# Refining a minibinder against a Streptomyces ArsR-family regulatory protein

The target is a bacterial regulatory protein of the ArsR family, from Streptomyces.

Target sequence: MSEASVPTGDELLKILSALGNPHRLRVVAALAEGRNYVSALAREIGMGRPLLHMHLQRLEAAGLVTGSLELSESGKAMKYYELVDFSYTLTPGLVAALAPTLPRDEKPKGPGTEPPPTAARDTSAPAGPEADEADGRQHQTTVKESSG

Starting binder sequence: QSEEERRFWRKARRWFRQNGISDEAFYKFRRYFEENDDDYDATFEAGGITYRFSEFKENKDFIDFVLQ

Structure prediction before any mutation:
């Protein structure tokens, strides 16, 4: 009998945040077919390895996958990921029961600050082009776009 | 590559700039990340400063920023 797990409020937030992205859902679906190493998974999904690494870190932080370092047959260190065997049932009753344990909103913007809505592209050197901080462009404003 | 990958790299470059890290360092980071699978001990140098690759790719603030 496989019972659905019951998360804490903090765990529920992490899980919903991690799964609330179509790319991460596709990563989970691919790993449902078996564990795999990152470069093979990237080819299978059609995603670049650096971006896949970031998604896997977010999934791992939520407890949905685990990674291990193994040597390939050529002796190269390879990171493998596999699904944690998770099962959750999301109901209004669960949410109501967990609400008192949810963290209070204290500092809504974490350290990873999004730029203000005044969007800036990567060529975002809105201040004078050449005399900025010697790099031609410091970018204190930024982006904006796409939360979405 | 994909639109999502372009957005990822644009945000990564922005994060480097916001943290006072040169474009030279960013392009070395990107090249290294794209060319190497799982070398977590690598370093690279730009502008006389040595950076550890893992301090970016395992940095929670960086990861959160680029995935927004």

Every structure and outcome here reflects a computational prediction, not a laboratory measurement.

## Design 1: F33M and N36D

The binder's Phe33, in helix 2, rests against target Pro50, His53 and Met54, while Asn36, in the following loop, hydrogen-bonds through its backbone to target Arg49. When it comes to this pair, predicted binding gets much worse. Met33 misses target Met54, and Asp36 only grazes target Arg49. Either loss could matter, and the starting binder remains the running best.

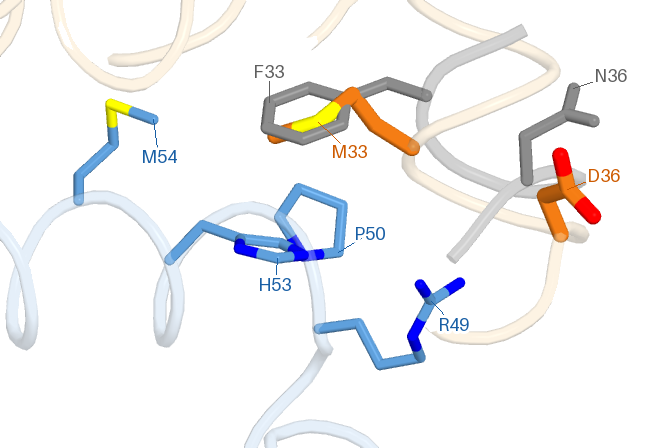
F33M and N36D near target Arg49, Pro50, His53 and Met54, with old side chains gray, new ones orange and target residues blue. Throughout, dashed lines are the polar contacts of just the one model drawn; a bond that most other predictions lack is treated as absent in the text.

## Design 2: N36D

Here only Asn36, with its backbone bond to target Arg49, is replaced. The change sharply decreases predicted affinity. That bond disappears, and the binder shifts, losing helix 1 contacts with target His23 and Gly48. Aspartate might seem a natural partner for arginine, but no salt bridge forms; the side chain may matter more for shaping the loop.

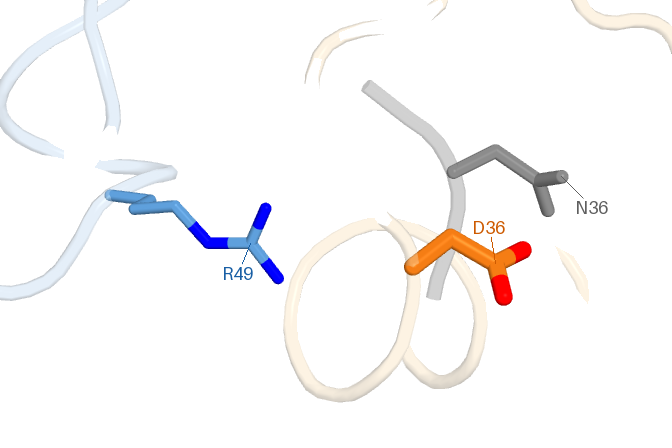
N36D beside target Arg49.

## Design 3: F56I and K57V

In binder helix 3, Phe56 has no steady target partner, while Lys57 lies against target His53 and bonds to it through the backbone. Per the model, these replacements probably lower affinity. Ile56 stays off the target, and Val57 trades target His53 for Met54, which binder Ile63 stops touching. The new hydrophobic contact may not repay those losses.

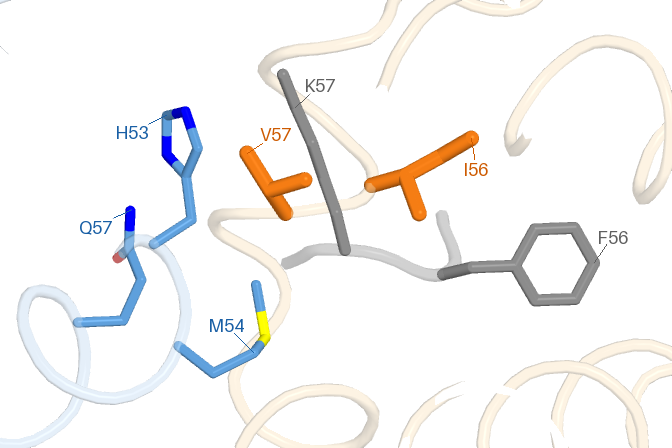
K57V and F56I with target His53, Met54 and Gln57.

## Design 4: R14L and F62W

Arg14 in binder helix 1 makes no lasting target contact; Phe62 in helix 4 leans on target Met54. The prediction: a far worse binder. No reliable pose emerges, so contacts cannot explain the result or separate the replacements.

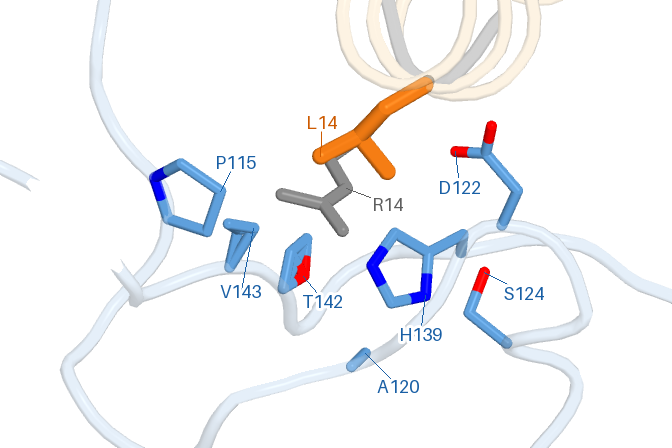
R14L, with the variant overlaid on the earlier pose, near target residues including Pro115, Asp122 and His139.

## Design 5: F33M and K57V

The binder's Phe33 and Lys57 both touch target His53, and Phe33 also covers target Pro50 and Met54. With both replaced, predicted binding gets worse. Target Met54 gains Val57 as a partner but loses binder positions 33 and 63, suggesting poorer coverage of this hydrophobic side chain.

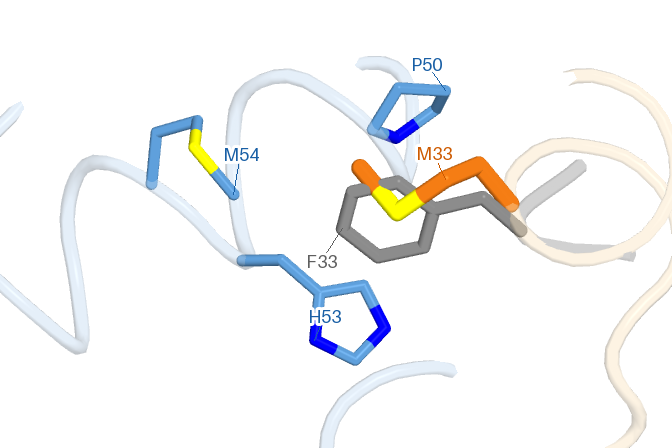
F33M with target Pro50, His53 and Met54, the old binder overlaid on the new pose.

## Design 6: Y32L and K57V

Tyr32 in binder helix 2 has no steady target contact, whereas Lys57 engages target His53. Together the changes greatly decrease predicted affinity. Leu32 stays off the target, and Val57 meets target Met54 and makes a backbone bond to Gln57. Binder Asp37 loses its salt bridge to target Lys76, which may contribute.

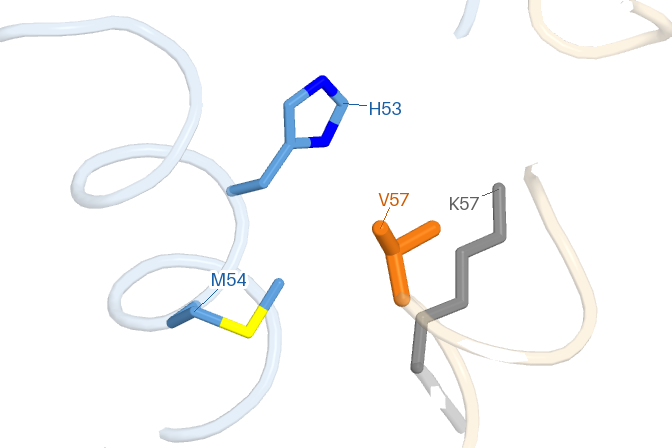
K57V beside target His53 and Met54.

## Design 7: R17Q and D38F

Arg17 in binder helix 1 has no regular target partner, and loop residue Asp38 touches target Lys79. Per the model, this pair probably lowers affinity substantially. Phe38 reaches target Val38 as well as Lys79, but Asp37's bridge to target Lys76 breaks again. An aromatic ring may suit this basic neighborhood less well than an acid.

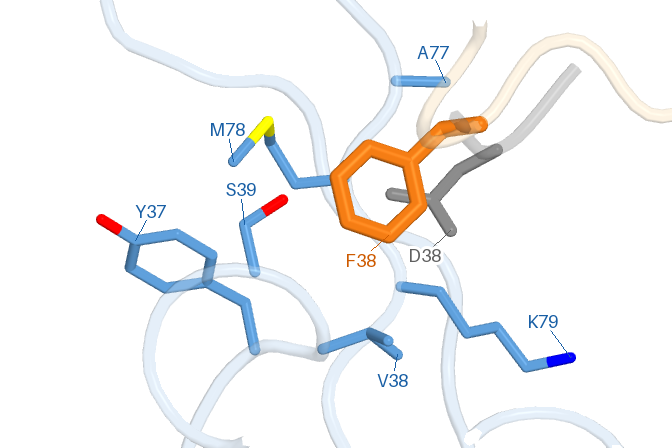
D38F among target Tyr37, Val38, Ser39, Ala77, Met78 and Lys79.

## Design 8: R17V and N36S

Of these binder residues, only Asn36 steadily engages the target, through its backbone bond to Arg49. The computed result: a much worse binder. Neither new residue holds a contact, and the bridge to target Lys76 is lost, again suggesting a sensitive loop, though Val17 could share the blame.

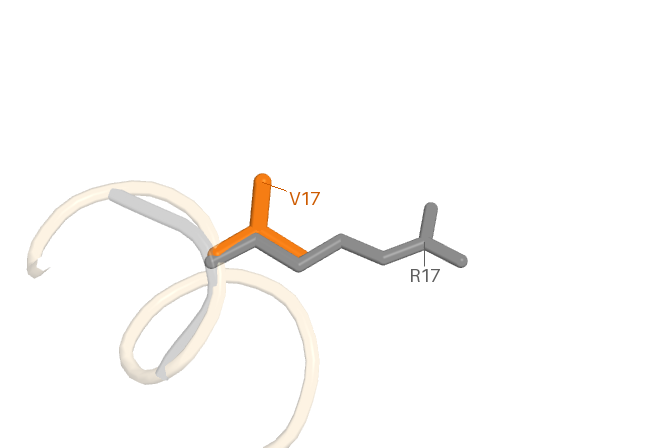
R17V, the old binder overlaid on the new pose, with no target residue close enough to draw.

## Design 9: N36D and K57V

In the running best, still the starting binder, Asn36 bonds to target Arg49 and Lys57 to target His53. When these replacements come together, predicted binding gets better, and both are carried forward.

Val57 now touches both His53 and Met54 on the target. Asp36 still only brushes target Arg49, but the backbone of binder Tyr32 bonds to that arginine and Phe33 settles against it, letting go of target Met54. These new contacts plausibly compensate for the lost bond. Comparison with design 2 shows that K57V rescues N36D, although every earlier design containing either fares worse than the start.

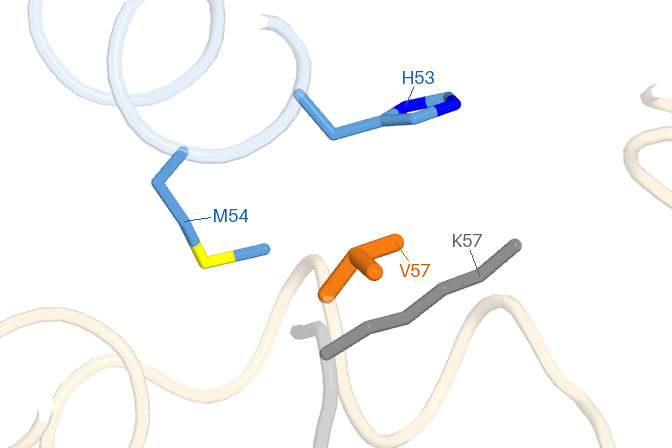
K57V with target His53 and Met54.

## Design 10: F33Q and F53S

The binder's Phe33 now lies across target Arg49, Pro50 and His53, and its Phe53, in helix 3, also meets that histidine. The changes markedly decrease predicted affinity. Gln33 keeps target Pro50 and a backbone bond to Arg49, but neither new residue holds target His53. Stripping aromatic cover from the histidine is a likely cost, as is binder Asp64's lost bridge to target Arg58.

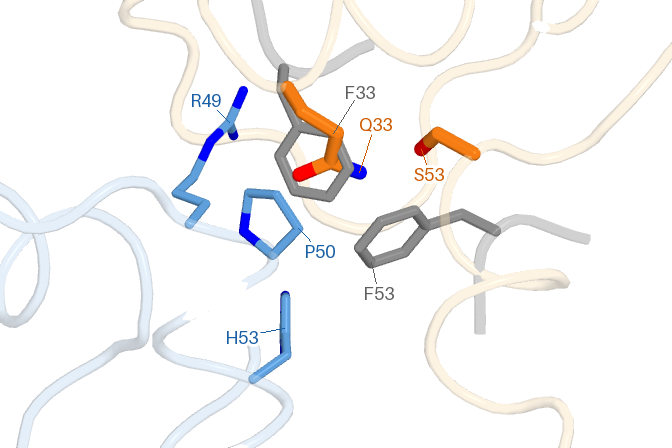
F33Q and F53S with target Arg49, Pro50 and His53.

## Design 11: E5Q and D39W

Glu5 in binder helix 1 bonds to the backbone of target Gly48; loop residue Asp39 bonds to that of target Ala77 and touches Lys76. The model indicates that this pair probably lowers affinity steeply. Gln5 scarcely reaches its partner, and Trp39 moves to target His53. Binder Tyr32 and Phe33 lose their newly gained contacts with target Arg49, perhaps because the bulky ring rearranges the loop.

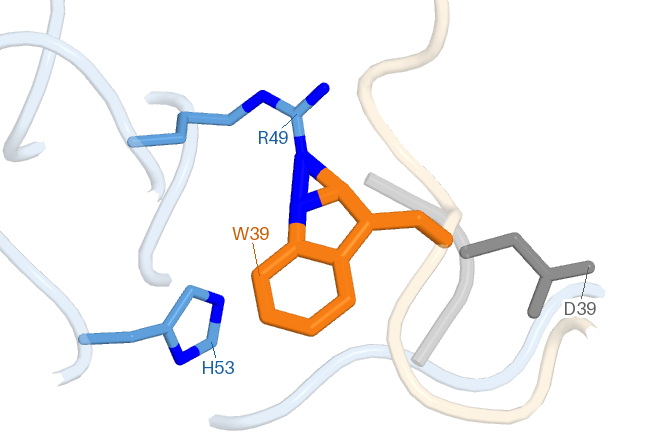
D39W with target Arg49 and His53, the old binder overlaid on the new pose.

## Design 12: F53W and L67F

The binder's Phe53 meets target His53, and Leu67 in helix 4 nestles against target Met54, His55 and Arg58. The prediction: a far weaker binder. Both larger residues keep their partners, but the pose shifts and binder Phe8 leaves target Leu51. Crowding is possible, though the contacts explain little of so large a drop.

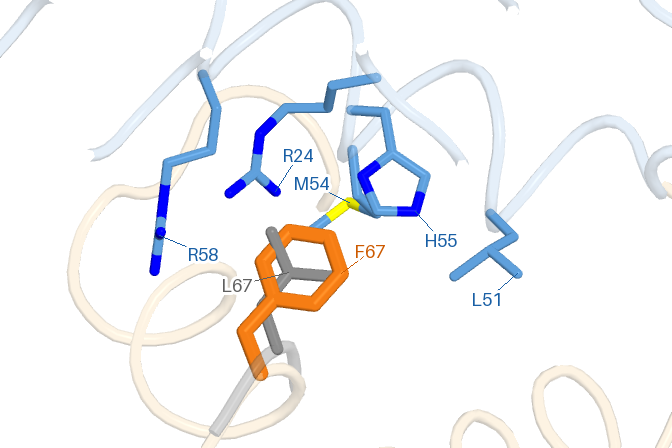
L67F with target Arg24, Leu51, Met54, His55 and Arg58, the old binder overlaid on the new pose.

## Design 13: I63V

Ile63 in binder helix 4 touches target Met54, Gln57 and Arg58. With this replacement, predicted binding gets better, and Val63 joins the running best. One carbon smaller, it keeps target Met54 and Gln57, while binder Tyr40 gains a hydrogen bond to target Lys79. The trim may let the binder seat more comfortably.

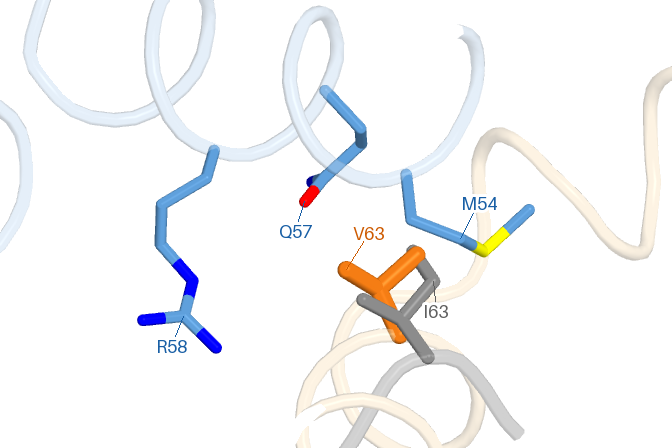
I63V with target Met54, Gln57 and Arg58.

## Design 14: F33M and D61S

The binder's Phe33 covers target Arg49, Pro50 and His53; Asp61 in helix 4 has no steady partner. The changes leave predicted affinity about the same and are not kept. Met33 retains target Pro50, His53 and the backbone bond to Arg49. Methionine may suffice now that this position no longer covers target Met54.

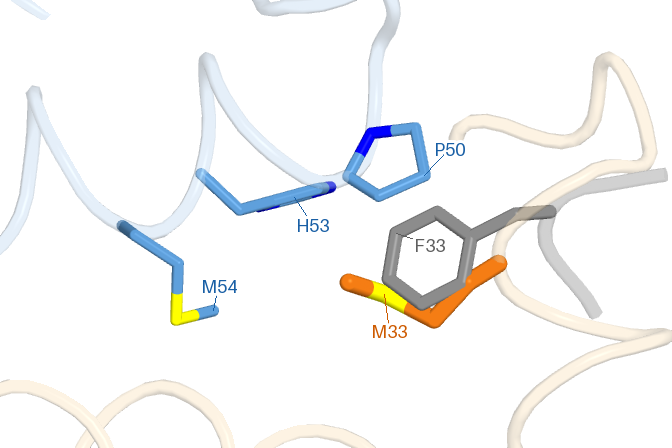
F33M near target Pro50, His53 and Met54, the old binder overlaid on the new pose.

## Design 15: F33M and F56I

Binder Phe33, with those same contacts, is now replaced alongside the noncontacting Phe56. Per the model, this probably does little to affinity, and the running best stands. Met33 behaves as before, and Ile56 stays off the target. New loop bonds to target Ser39, Arg49 and Gln57 may offset lost packing, including Val57's against target His53.

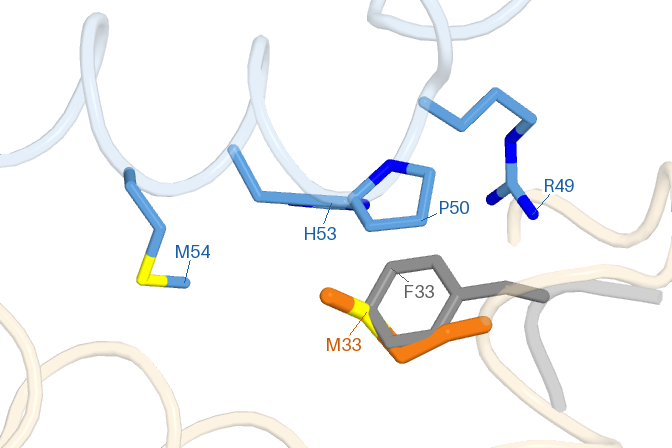
F33M with target Arg49, Pro50, His53 and Met54, the old binder overlaid on the new pose.

## Design 16: D61S

Binder Asp61, which lacks a steady target contact, is replaced alone. The computed result: essentially no change in binding. Ser61 finds no partner either, suggesting that this charge contributes little, and it is not kept.

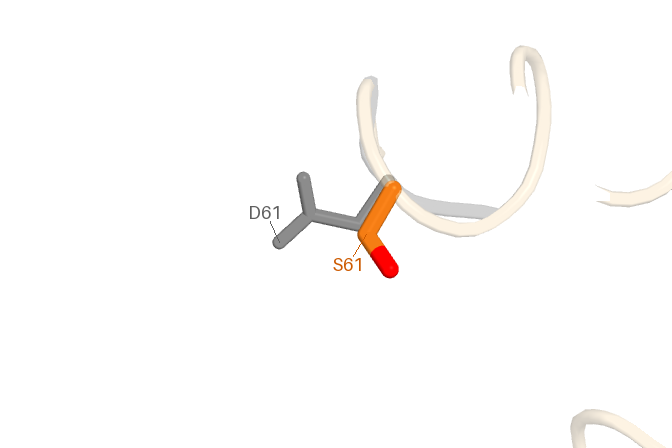
D61S, with no target residue close enough to draw.

## Design 17: Y32L and F56I

The backbone of binder Tyr32 bonds to target Arg49, while Phe56 remains outside the interface. As for this pair, predicted binding gets better, and both replacements enter the running best.

Neither new residue steadily touches the target. Instead, binder Glu35 makes a backbone bond to target Arg49 and a salt bridge to target Lys76, and Asp36's backbone bonds to target Ser39. The benefit appears indirect, perhaps through repacking that repositions the loop. Neither replacement is tested alone, so neither can take the credit.

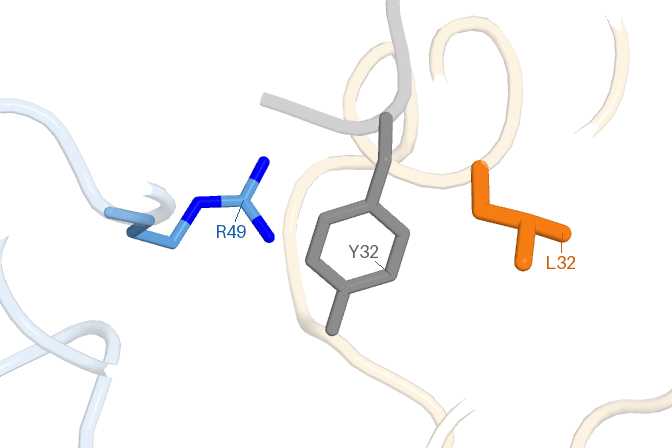
Y32L beside target Arg49.

## Design 18: D38S and Y40M

Binder Asp38 now forms a salt bridge with target Arg49 and a hydrogen bond with His53. Its loop neighbor Tyr40 lies against target His53, Leu69, Ala77 and Lys79. The changes greatly decrease predicted affinity. The binder adopts a different pose, with Ser38 making only glancing contacts and Met40 losing target His53 and the bond to Lys79. Removing both sets of polar interactions probably unseats the loop.

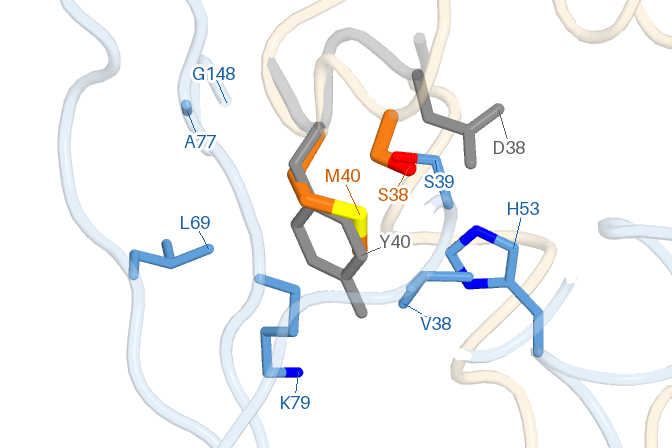
Y40M and D38S with target residues including His53, Leu69, Ala77 and Lys79, the old binder overlaid on the new pose.

## Design 19: Y40M and D64V

Binder Tyr40 spans target His53 and the nearby strands, while Asp64 in helix 4 forms a salt bridge with target Arg58. Per the model, these replacements probably lower affinity, and they are not kept. Met40 preserves the backbone pairing with target Ala77 but again loses His53 and the Lys79 bond. Uncharged Val64 cannot make the bridge. Either loss could explain the decline.

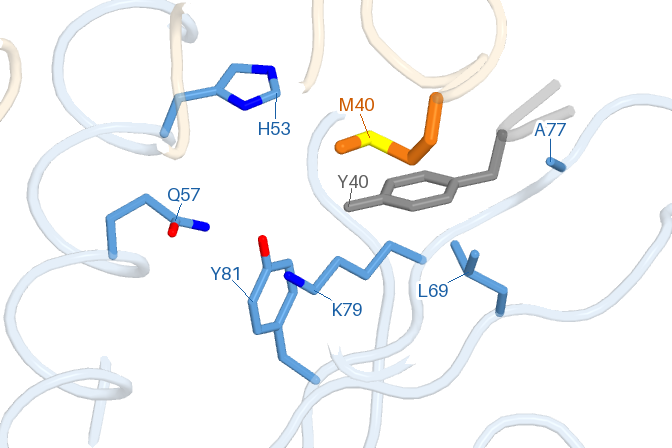
Y40M with target His53, Gln57, Leu69, Ala77, Lys79 and Tyr81.

## The resulting binder and what the target wants

The overall best is design 17, which carries Y32L, N36D, F56I, K57V and I63V. It is predicted to bind far better than the start, with a confidently modelled interface.

Final binder sequence: QSEEERRFWRKARRWFRQNGISDEAFYKFRRLFEEDDDDYDATFEAGGITYRFSEIVENKDFVDFVLQ

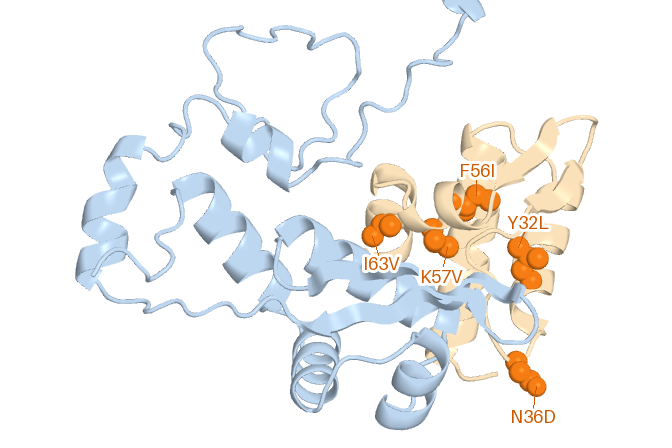
The whole final complex, with the target pale blue, the binder pale orange and side chains that differ from the start as orange spheres.

The predictions favor hydrophobic cover over the target helix bearing Pro50, His53 and Met54. Binder Phe8, Trp9, Phe33 and Phe53 supply aromatic surfaces, while Val57, Phe62, Val63, Val66 and Leu67 surround target Met54. Valine is preferred to isoleucine at 63, valine at 57 appears helpful only alongside Asp36, and methionine at 33 is tolerated in later designs.

They also favor acids facing the target's basic residues: binder Glu35 with target Lys76, Asp38 with Arg49, Glu58 with Lys79, and Asp64 with Arg58. Binder Tyr40 adds both packing and hydrogen bonds along the target's strands.

The predictions disfavor polar residues at binder positions 33 and 53, larger rings at 53, 62 and 67, methionine at 40, and loss of the acids at 38, 39 and 64. These warnings all come from paired replacements, so they apply most firmly to the combinations tried.